Side-chain swaps in a minibinder against a SpoIIAA-like protein

The target is a SpoIIAA-like protein from Dokdonia.

Target sequence: MKTFDYKALPHFEQTYILQCGTFHFYKDFIISHINEGEYITWDSAQELIDIAIGHYGKKINISLISNRYNTYEIKYDDWRKFYKEGFQLKALAIVTYNKSGLINFMSEKKMFRHKIRNFYSLENAIKWVTSLK

Starting binder sequence: MEIDIKIEEPSEEVKEVKGVQKIPEGEVLITVRRGPERNGHSYFILLEKFVPKGMKPSEVSKVYARKVKVKSLKELKEEVKKFLEKVLKEIKK

Computed backbone of the complex, before any changes:
Amino acid sequence: MKTFDYKALPHFEQTYILQCGTFHFYKDFIISHINEGEYITWDSAQELIDIAIGHYGKKINISLISNRYNTYEIKYDDWRKFYKEGFQLKALAIVTYNKSGLINFMSEKKMFRHKIRNFYSLENAIKWVTSLK
Amino acid sequence: MEIDIKIEEPSEEVKEVKGVQKIPEGEVLITVRRGPERNGHSYFILLEKFVPKGMKPSEVSKVYARKVKVKSLKELKEEVKKFLEKVLKEIKK
């Protein structure tokens, strides 16, 4: 994890460091890594959306890989806004490192309009999102 | 930091302004982008490049960004200074 070379992956474009975490932008997907102990709100999501629009332009057709290595919280009242009214994702890959994350993923899957899958490794999540048209 | 930040405020028509700022540590390319909120005036501050004194620009760098809410250009310039100080300290680690 710590030694993963994000710049070496094909089609790497830029790394953005925001207050809440680090985001690696590729041609067709973003890998997100939220900092330990963060409290994610709708303002946090809007910040990322605005940066993404600046990077990709208004026609965004990308996937998100949420690499949940660290422990952080999402404001419950904002959760539906983030997943329902945020920008349109091609797919959402969630990389988890414990069984409680898997149980949460199953609940989240019922709520999403996007293609969403859970993975236990970043490499497998990357393979999945890059296989999508 | 005792640097006069030379940045104009973004507007409705010009939502983003860029400028190279000279600092004791070298040169930085700063972008200020107007946020979506009308009330409370929010802005994104991006450090897109840092060229240390006496060095050449690198091909690839990380872009640091922060969202701030300010009421005036004076406050915006102060937040840019604070942002630069934090980011430069982090880069030196």

All structures and binding effects here are model predictions, and experiments might show something different.

The first design makes the swaps L46Q, V60S, K62Y and K69R. In the starting binder, our baseline, K62 lies against target T15 and I17, L46 grazes target I51, V60 brushes target K7 and F12, and K69 has no lasting contact. The design ranks far worse, with no reliable bound arrangement. Losing two nonpolar side chains at the margin could matter, as could the bulky tyrosine.

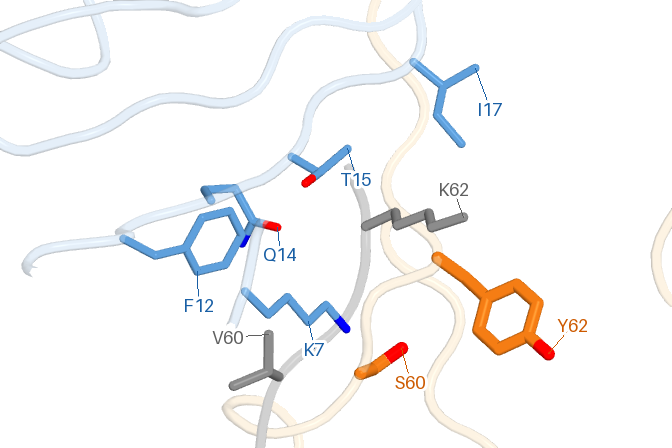
K62Y and V60S near target K7, F12, Q14, T15 and I17, with old side chains gray, new ones orange and target residues blue. These views use one predicted model apiece and draw its polar contacts as dashes; the text goes by what most predictions agree on, which may be fewer bonds.

Next come P36W, L46W, Y64R and R66K. Binder P36 rests on target D50 and Y64 on target I17, while L46 just reaches target I51 and R66 skims target Q19 and E47. The modelled interface deteriorates sharply, and the binder finds no convincing position. Two tryptophans may be hard to accommodate, and arginine is a poor substitute for a ring against isoleucine.

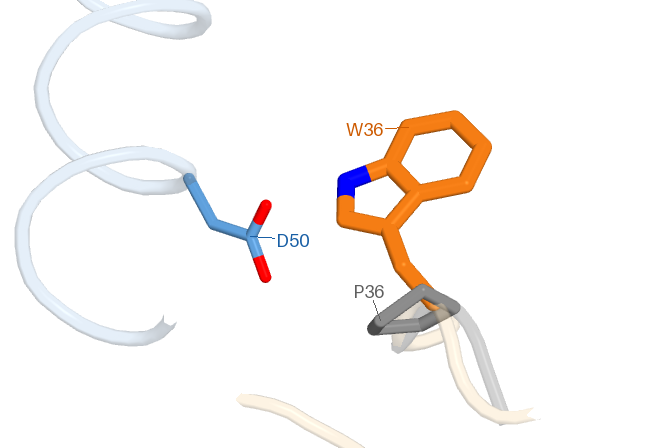
P36W beside target D50, with the variant laid onto the baseline pose.

Another design combines G35A, F44V, M55E and K62V. Binder F44 leans on target E47 and D50, K62 lies on target T15 and I17, and the loop residues G35 and M55 have no steady partner. Computed binding goes up greatly, and all four swaps enter the baseline. V62 keeps the lysine's partners, A35 grazes target D50, V44 lightly meets target D50 and I51, and E55 stays free. Binder A65 now contacts target I51, K67 forms a salt bridge with target D50, and E37 no longer sits near the like-charged target D43. Valine suits a strand, and the smaller side chains may let the surfaces settle together, but no single swap can take the credit.

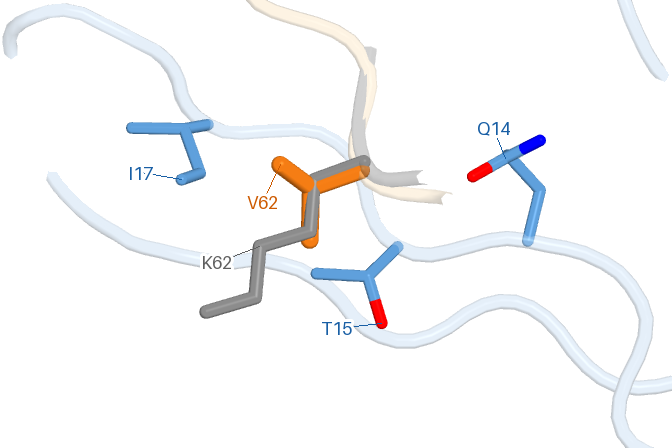
K62V with target Q14, T15 and I17.

E59A, S61T, A65E and R66I follow. Binder E59 brushes target K7, S61 brushes target Q14 and T15, and R66 hydrogen bonds to target Q19. A65, in the binder's fourth strand, pairs its backbone with target I17 and touches target I51. Predicted affinity falls steeply, leaving no dependable pose. One suspect is E65, which would put a negative charge by a nonpolar residue and near target E47.

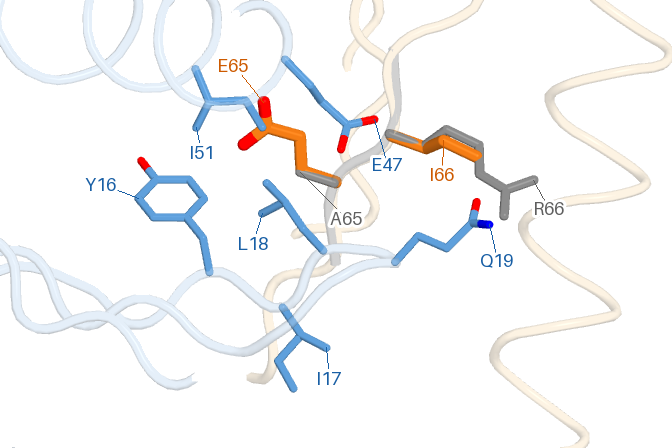
A65E and R66I laid onto the baseline pose, with target Y16, I17, L18, Q19, E47 and I51.

The next swaps are R33Q, S61T, V63H and Y64L. Binder R33 rests against target G54, S61 skims target Q14 and T15, and Y64 covers target I17. V63 contacts target Q14 and Y16 while its backbone hydrogen bonds to target T15 and I17. This design ranks far worse and cannot be placed with confidence. Changing neighbouring residues in the paired strand plausibly disturbs its fit.

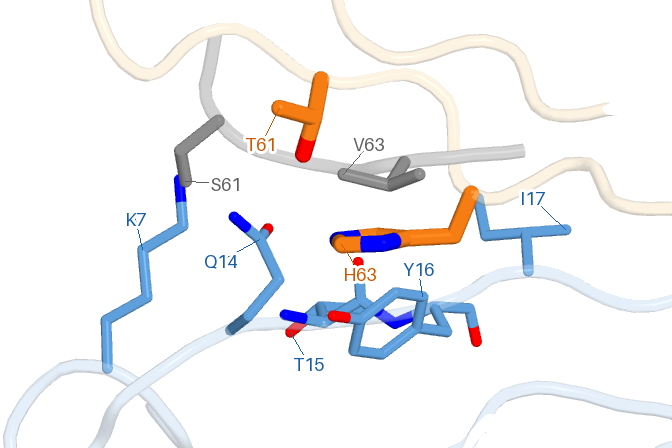
V63H and S61T laid onto the baseline pose, with target K7, Q14, T15, Y16 and I17.

K67L is tested alone. The binder's lysine lies along target E47 and D50, with a backbone hydrogen bond to the former and a salt bridge to the latter. Computed binding is essentially unchanged, and the baseline stays. Leucine keeps the backbone bond and touches target Q46, E47 and D50. Binder R38 also reaches target Q46, while R66 loses its bond to target Q19. The salt bridge appears dispensable, at least when a sizeable side chain covers the same surface.

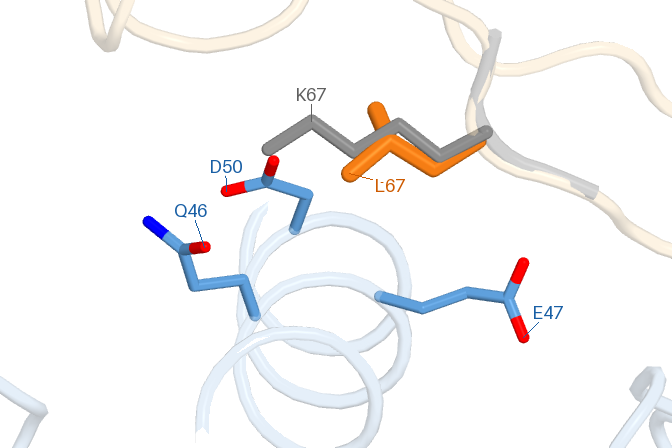
K67L with target Q46, E47 and D50.

Then come E2K, G19Y, K56S and S61D. Of these binder residues, only S61 meets the target, lightly, at Q14 and T15. The design is expected to be a much weaker binder, and no credible complex emerges. Aspartate may be unwelcome at the entrance to the paired strand, or tyrosine in place of glycine may disturb the binder's own fold.

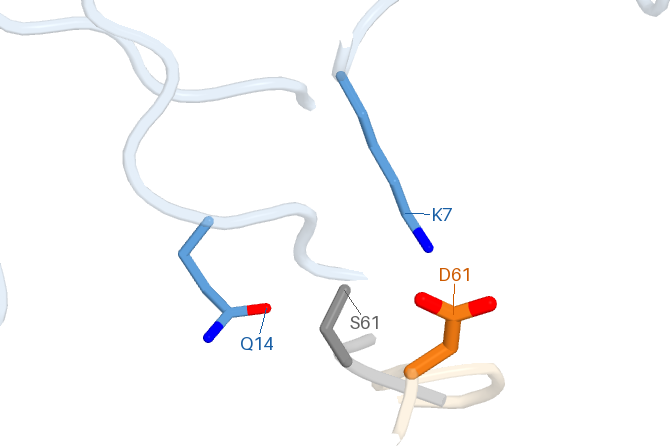
S61D laid onto the baseline pose, near target K7 and Q14.

R66K on its own replaces the binder arginine that hydrogen bonds to target Q19. The design ranks about level with the baseline and is not kept. Lysine only grazes target E47, so the bond to Q19 seems to contribute little.

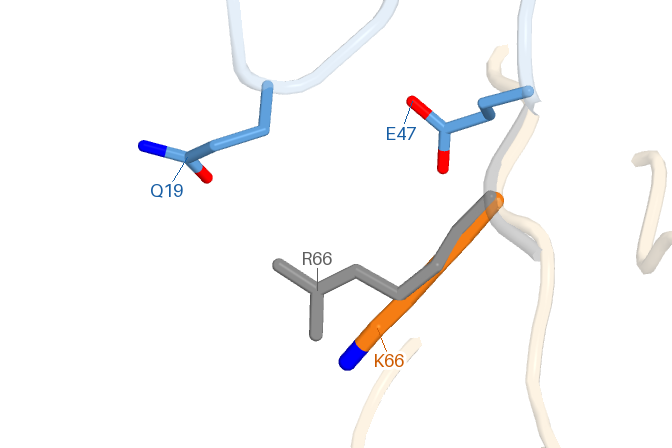
R66K with target Q19 and E47.

V63I adds a carbon to the binder valine that lies against target Q14 and Y16. Predicted affinity holds steady, and valine stays. Isoleucine preserves those contacts and the backbone bonds to target T15 and I17, though binder R66 lets go of target Q19. Both residues are branched, nonpolar and comfortable in a strand, which probably makes them interchangeable here.

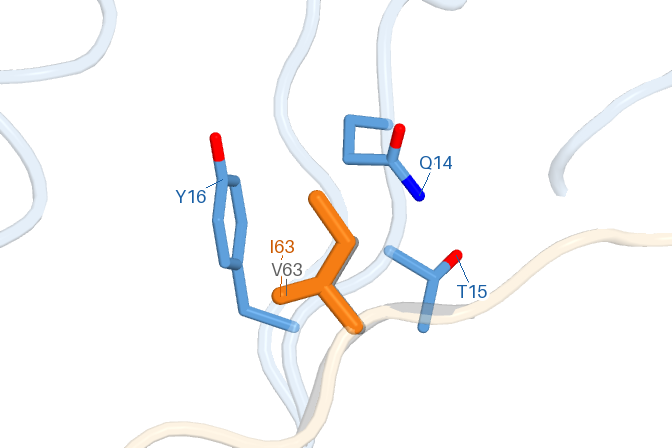
V63I with target Q14, T15 and Y16.

Y64E changes only the binder tyrosine that covers target I17. Computed binding goes down drastically, and the binder has no reliable placement. Here the loss belongs to one swap. A charged carboxylate presumably cannot replace the broad ring against isoleucine, which also casts suspicion on the earlier arginine and leucine at this position.

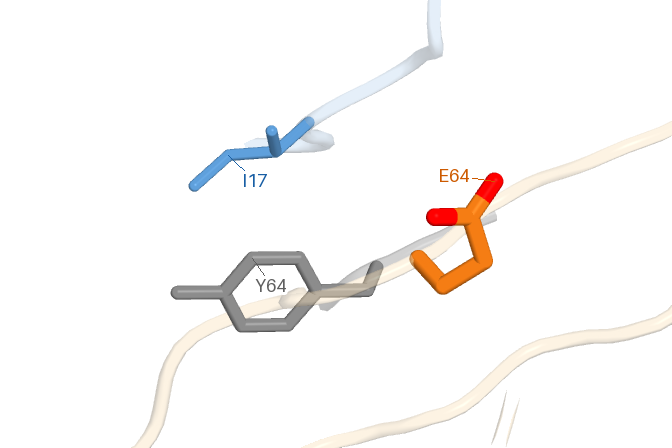
Y64E laid onto the baseline pose, beside target I17.

The following design carries R33L, E59K, V62L and Y64F. Binder R33 touches target G54, E59 brushes target K7, V62 meets target T15 and I17, and Y64 shares I17. It ranks far worse. L33 and K59 make no lasting contact, but L62 and F64 keep their partners and binder A65 gains target L18. These modest changes do not clearly explain so large a drop.

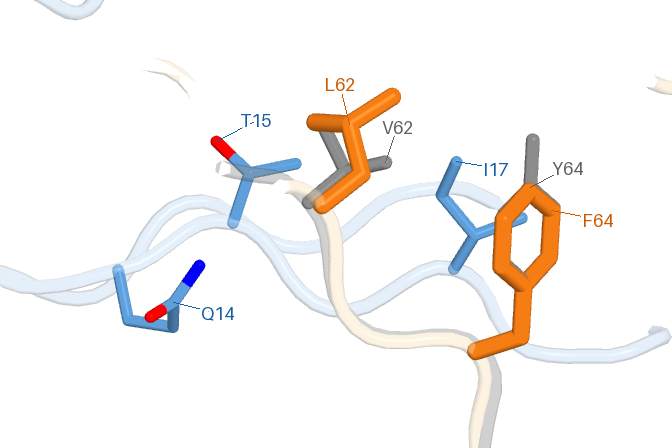
V62L and Y64F with target Q14, T15 and I17.

E48M alters a residue in the binder's third strand that has no steady target contact. Predicted affinity rises, and the swap joins the baseline. Methionine makes no steady contact either, but binder I45 now meets target I51, binder L47 meets target Y16, and binder S61 meets target K7. The effect looks indirect, perhaps because methionine helps the binder's sheet sit more snugly against the target.

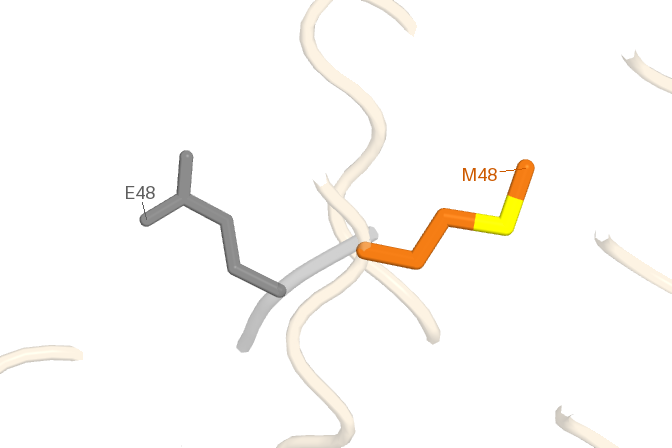
E48M, with no target residue close enough to be drawn.

R33H replaces the binder arginine resting on target G54. Computed binding scarcely moves, and the swap is dropped. Histidine only just reaches G54, suggesting that close contact there is optional.

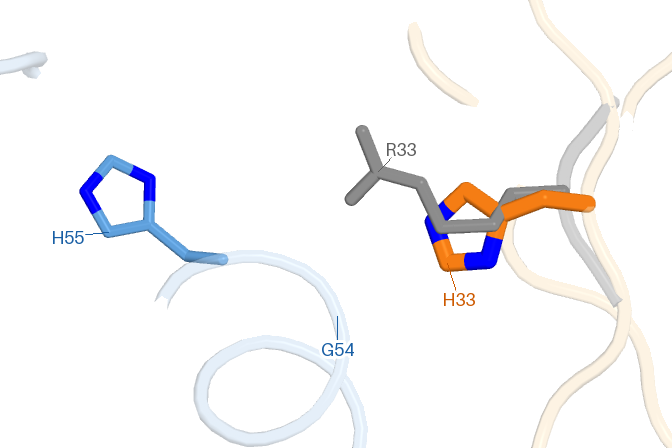
R33H with target G54 and H55.

A65R puts a long side chain where the binder's alanine touches target I51 and pairs its backbone with target I17. The modelled interface deteriorates. Arginine keeps both interactions and adds a salt bridge to target E47, but binder R33, P36 and I45 lose their contacts with target G54, D50 and I51, respectively. Its bulk probably props the binder away from the target's helix, costing more than the charge pair returns.

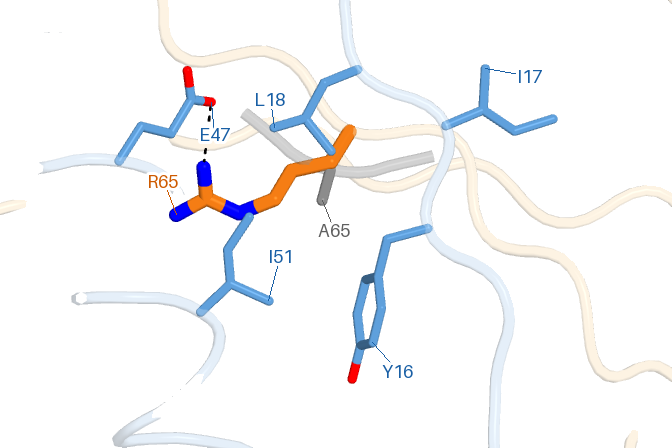
A65R with target Y16, I17, L18, E47 and I51.

Next are I5F, S61D, K67S and K86E. Binder I5 and K86 have no steady partners, and K67 holds target E47 and D50. In this baseline, S61 touches target K7 and F12 and hydrogen bonds through the backbone with target Q14 and T15. Predicted affinity falls a long way. The binder adopts a different pose, in which F5, D61 and E86 make no lasting contact and S67 hydrogen bonds to target E47 and the backbone of Q19. Altering both ends of the paired strand may have loosened its alignment.

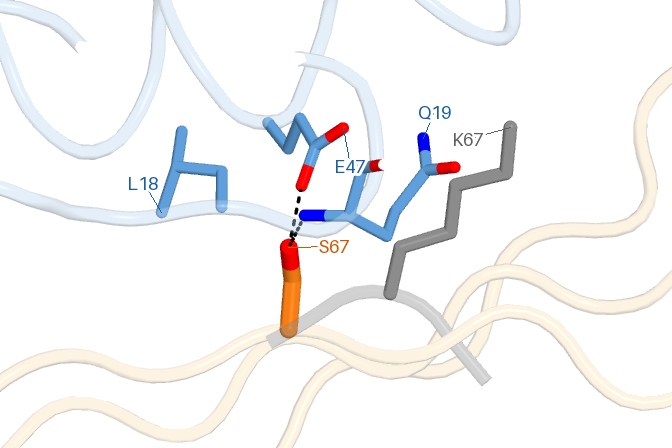
K67S with target L18, Q19 and E47, the old binder laid onto the new pose.

R38Q, Y64F, R66N and K67N come together. Binder R38 and K67 each form a salt bridge with target D50, Y64 covers target I17, and R66 grazes target E47. The result is expected to be a far weaker binder. Q38 touches target Q46, N67 retains E47 and hydrogen bonds to D50, and F64 and N66 keep the old partners. Binder A65 gains target L18, while R33 and P36 lose target G54 and D50. Removing three positive charges near an acidic helix is a likely cost. However, both designs with Y64F fare badly, so the missing hydroxyl may also matter.

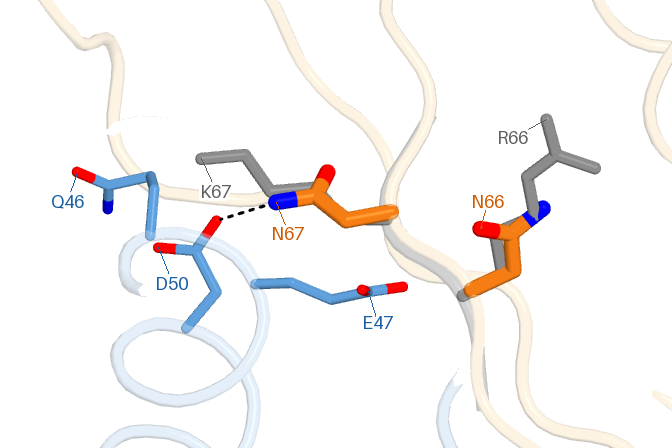
K67N and R66N with target Q46, E47 and D50.

K67R keeps the charge of the binder lysine that grips target E47 and D50. The design ranks about the same, so lysine remains. Arginine preserves those interactions, touches target Q46 and adds a salt bridge to target D43. Such exposed charge pairs probably gain little because water competes for them.

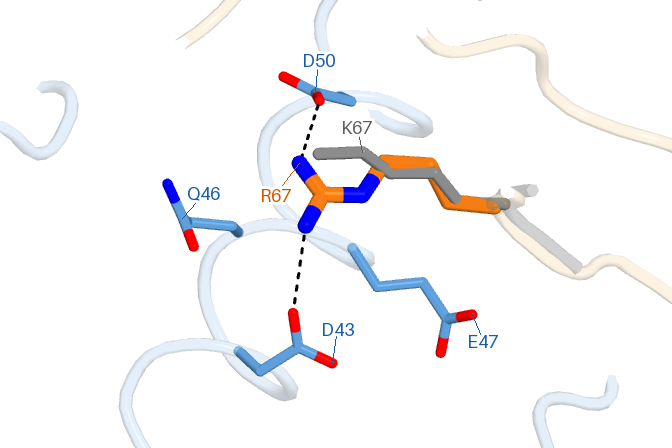
K67R with target D43, Q46, E47 and D50.

R33K exchanges the binder arginine at target G54 for the other long, basic residue. Predicted affinity is effectively unchanged, and the baseline stands. Lysine hydrogen bonds to the backbone of G54, and its even showing supports the idea that this position is tolerant.

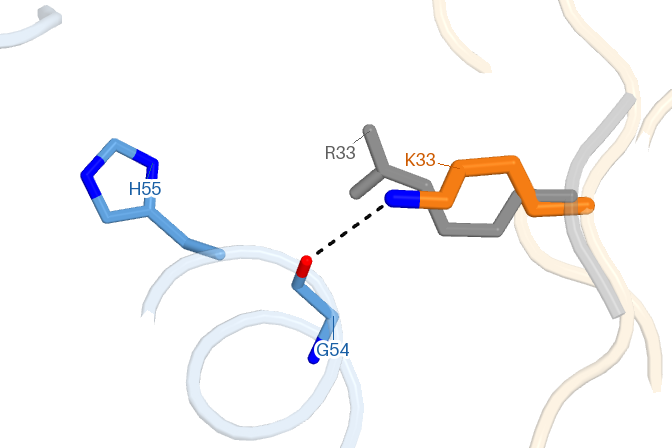
R33K with target G54 and H55.

The best design overall carries G35A, F44V, M55E, K62V and E48M. It ranks far better than the starting binder and has a confidently predicted interface.

Final binder sequence: MEIDIKIEEPSEEVKEVKGVQKIPEGEVLITVRRAPERNGHSYVILLMKFVPKGEKPSEVSVVYARKVKVKSLKELKEEVKKFLEKVLKEIKK

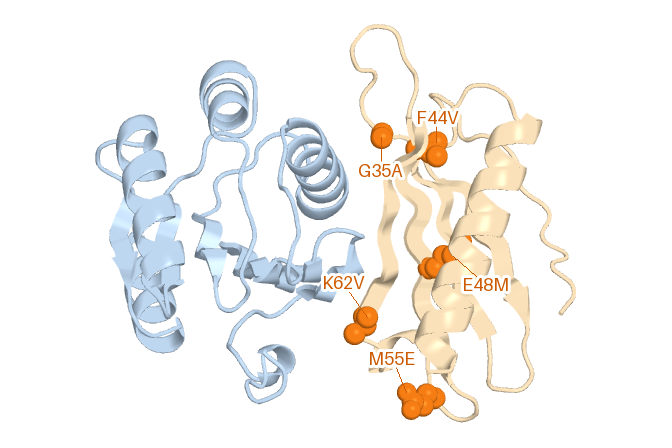
The final complex, with the target pale blue, the binder pale orange and side chains that differ from the start as orange spheres.

The predictions favor a binder whose residues 61 to 65 pair, backbone to backbone, with the target strand at T15 and I17. Along that binder stretch they favor valine or isoleucine at 63, tyrosine at 64 over target I17, and a small alanine at 65 beside target I51. Serine at 61 and valine at 62 are the safest choices, although both positions were changed only alongside others. Binder I45 and L47 add nonpolar contact with target I51 and Y16, apparently helped from outside the interface by M48.

Against the target's acidic helix, the predictions favor a long or sizeable side chain at binder 67, where lysine, arginine and leucine do equally well. It seems prudent to keep some positive charge nearby, such as binder R38 facing target D50. Binder positions 33 and 66 tolerate lysine, and 33 also takes histidine. The changes to avoid are a negative charge at 64, a bulky residue at 65 even if it offers a salt bridge, and probably aspartate at 61 or the loss of several basic residues at once.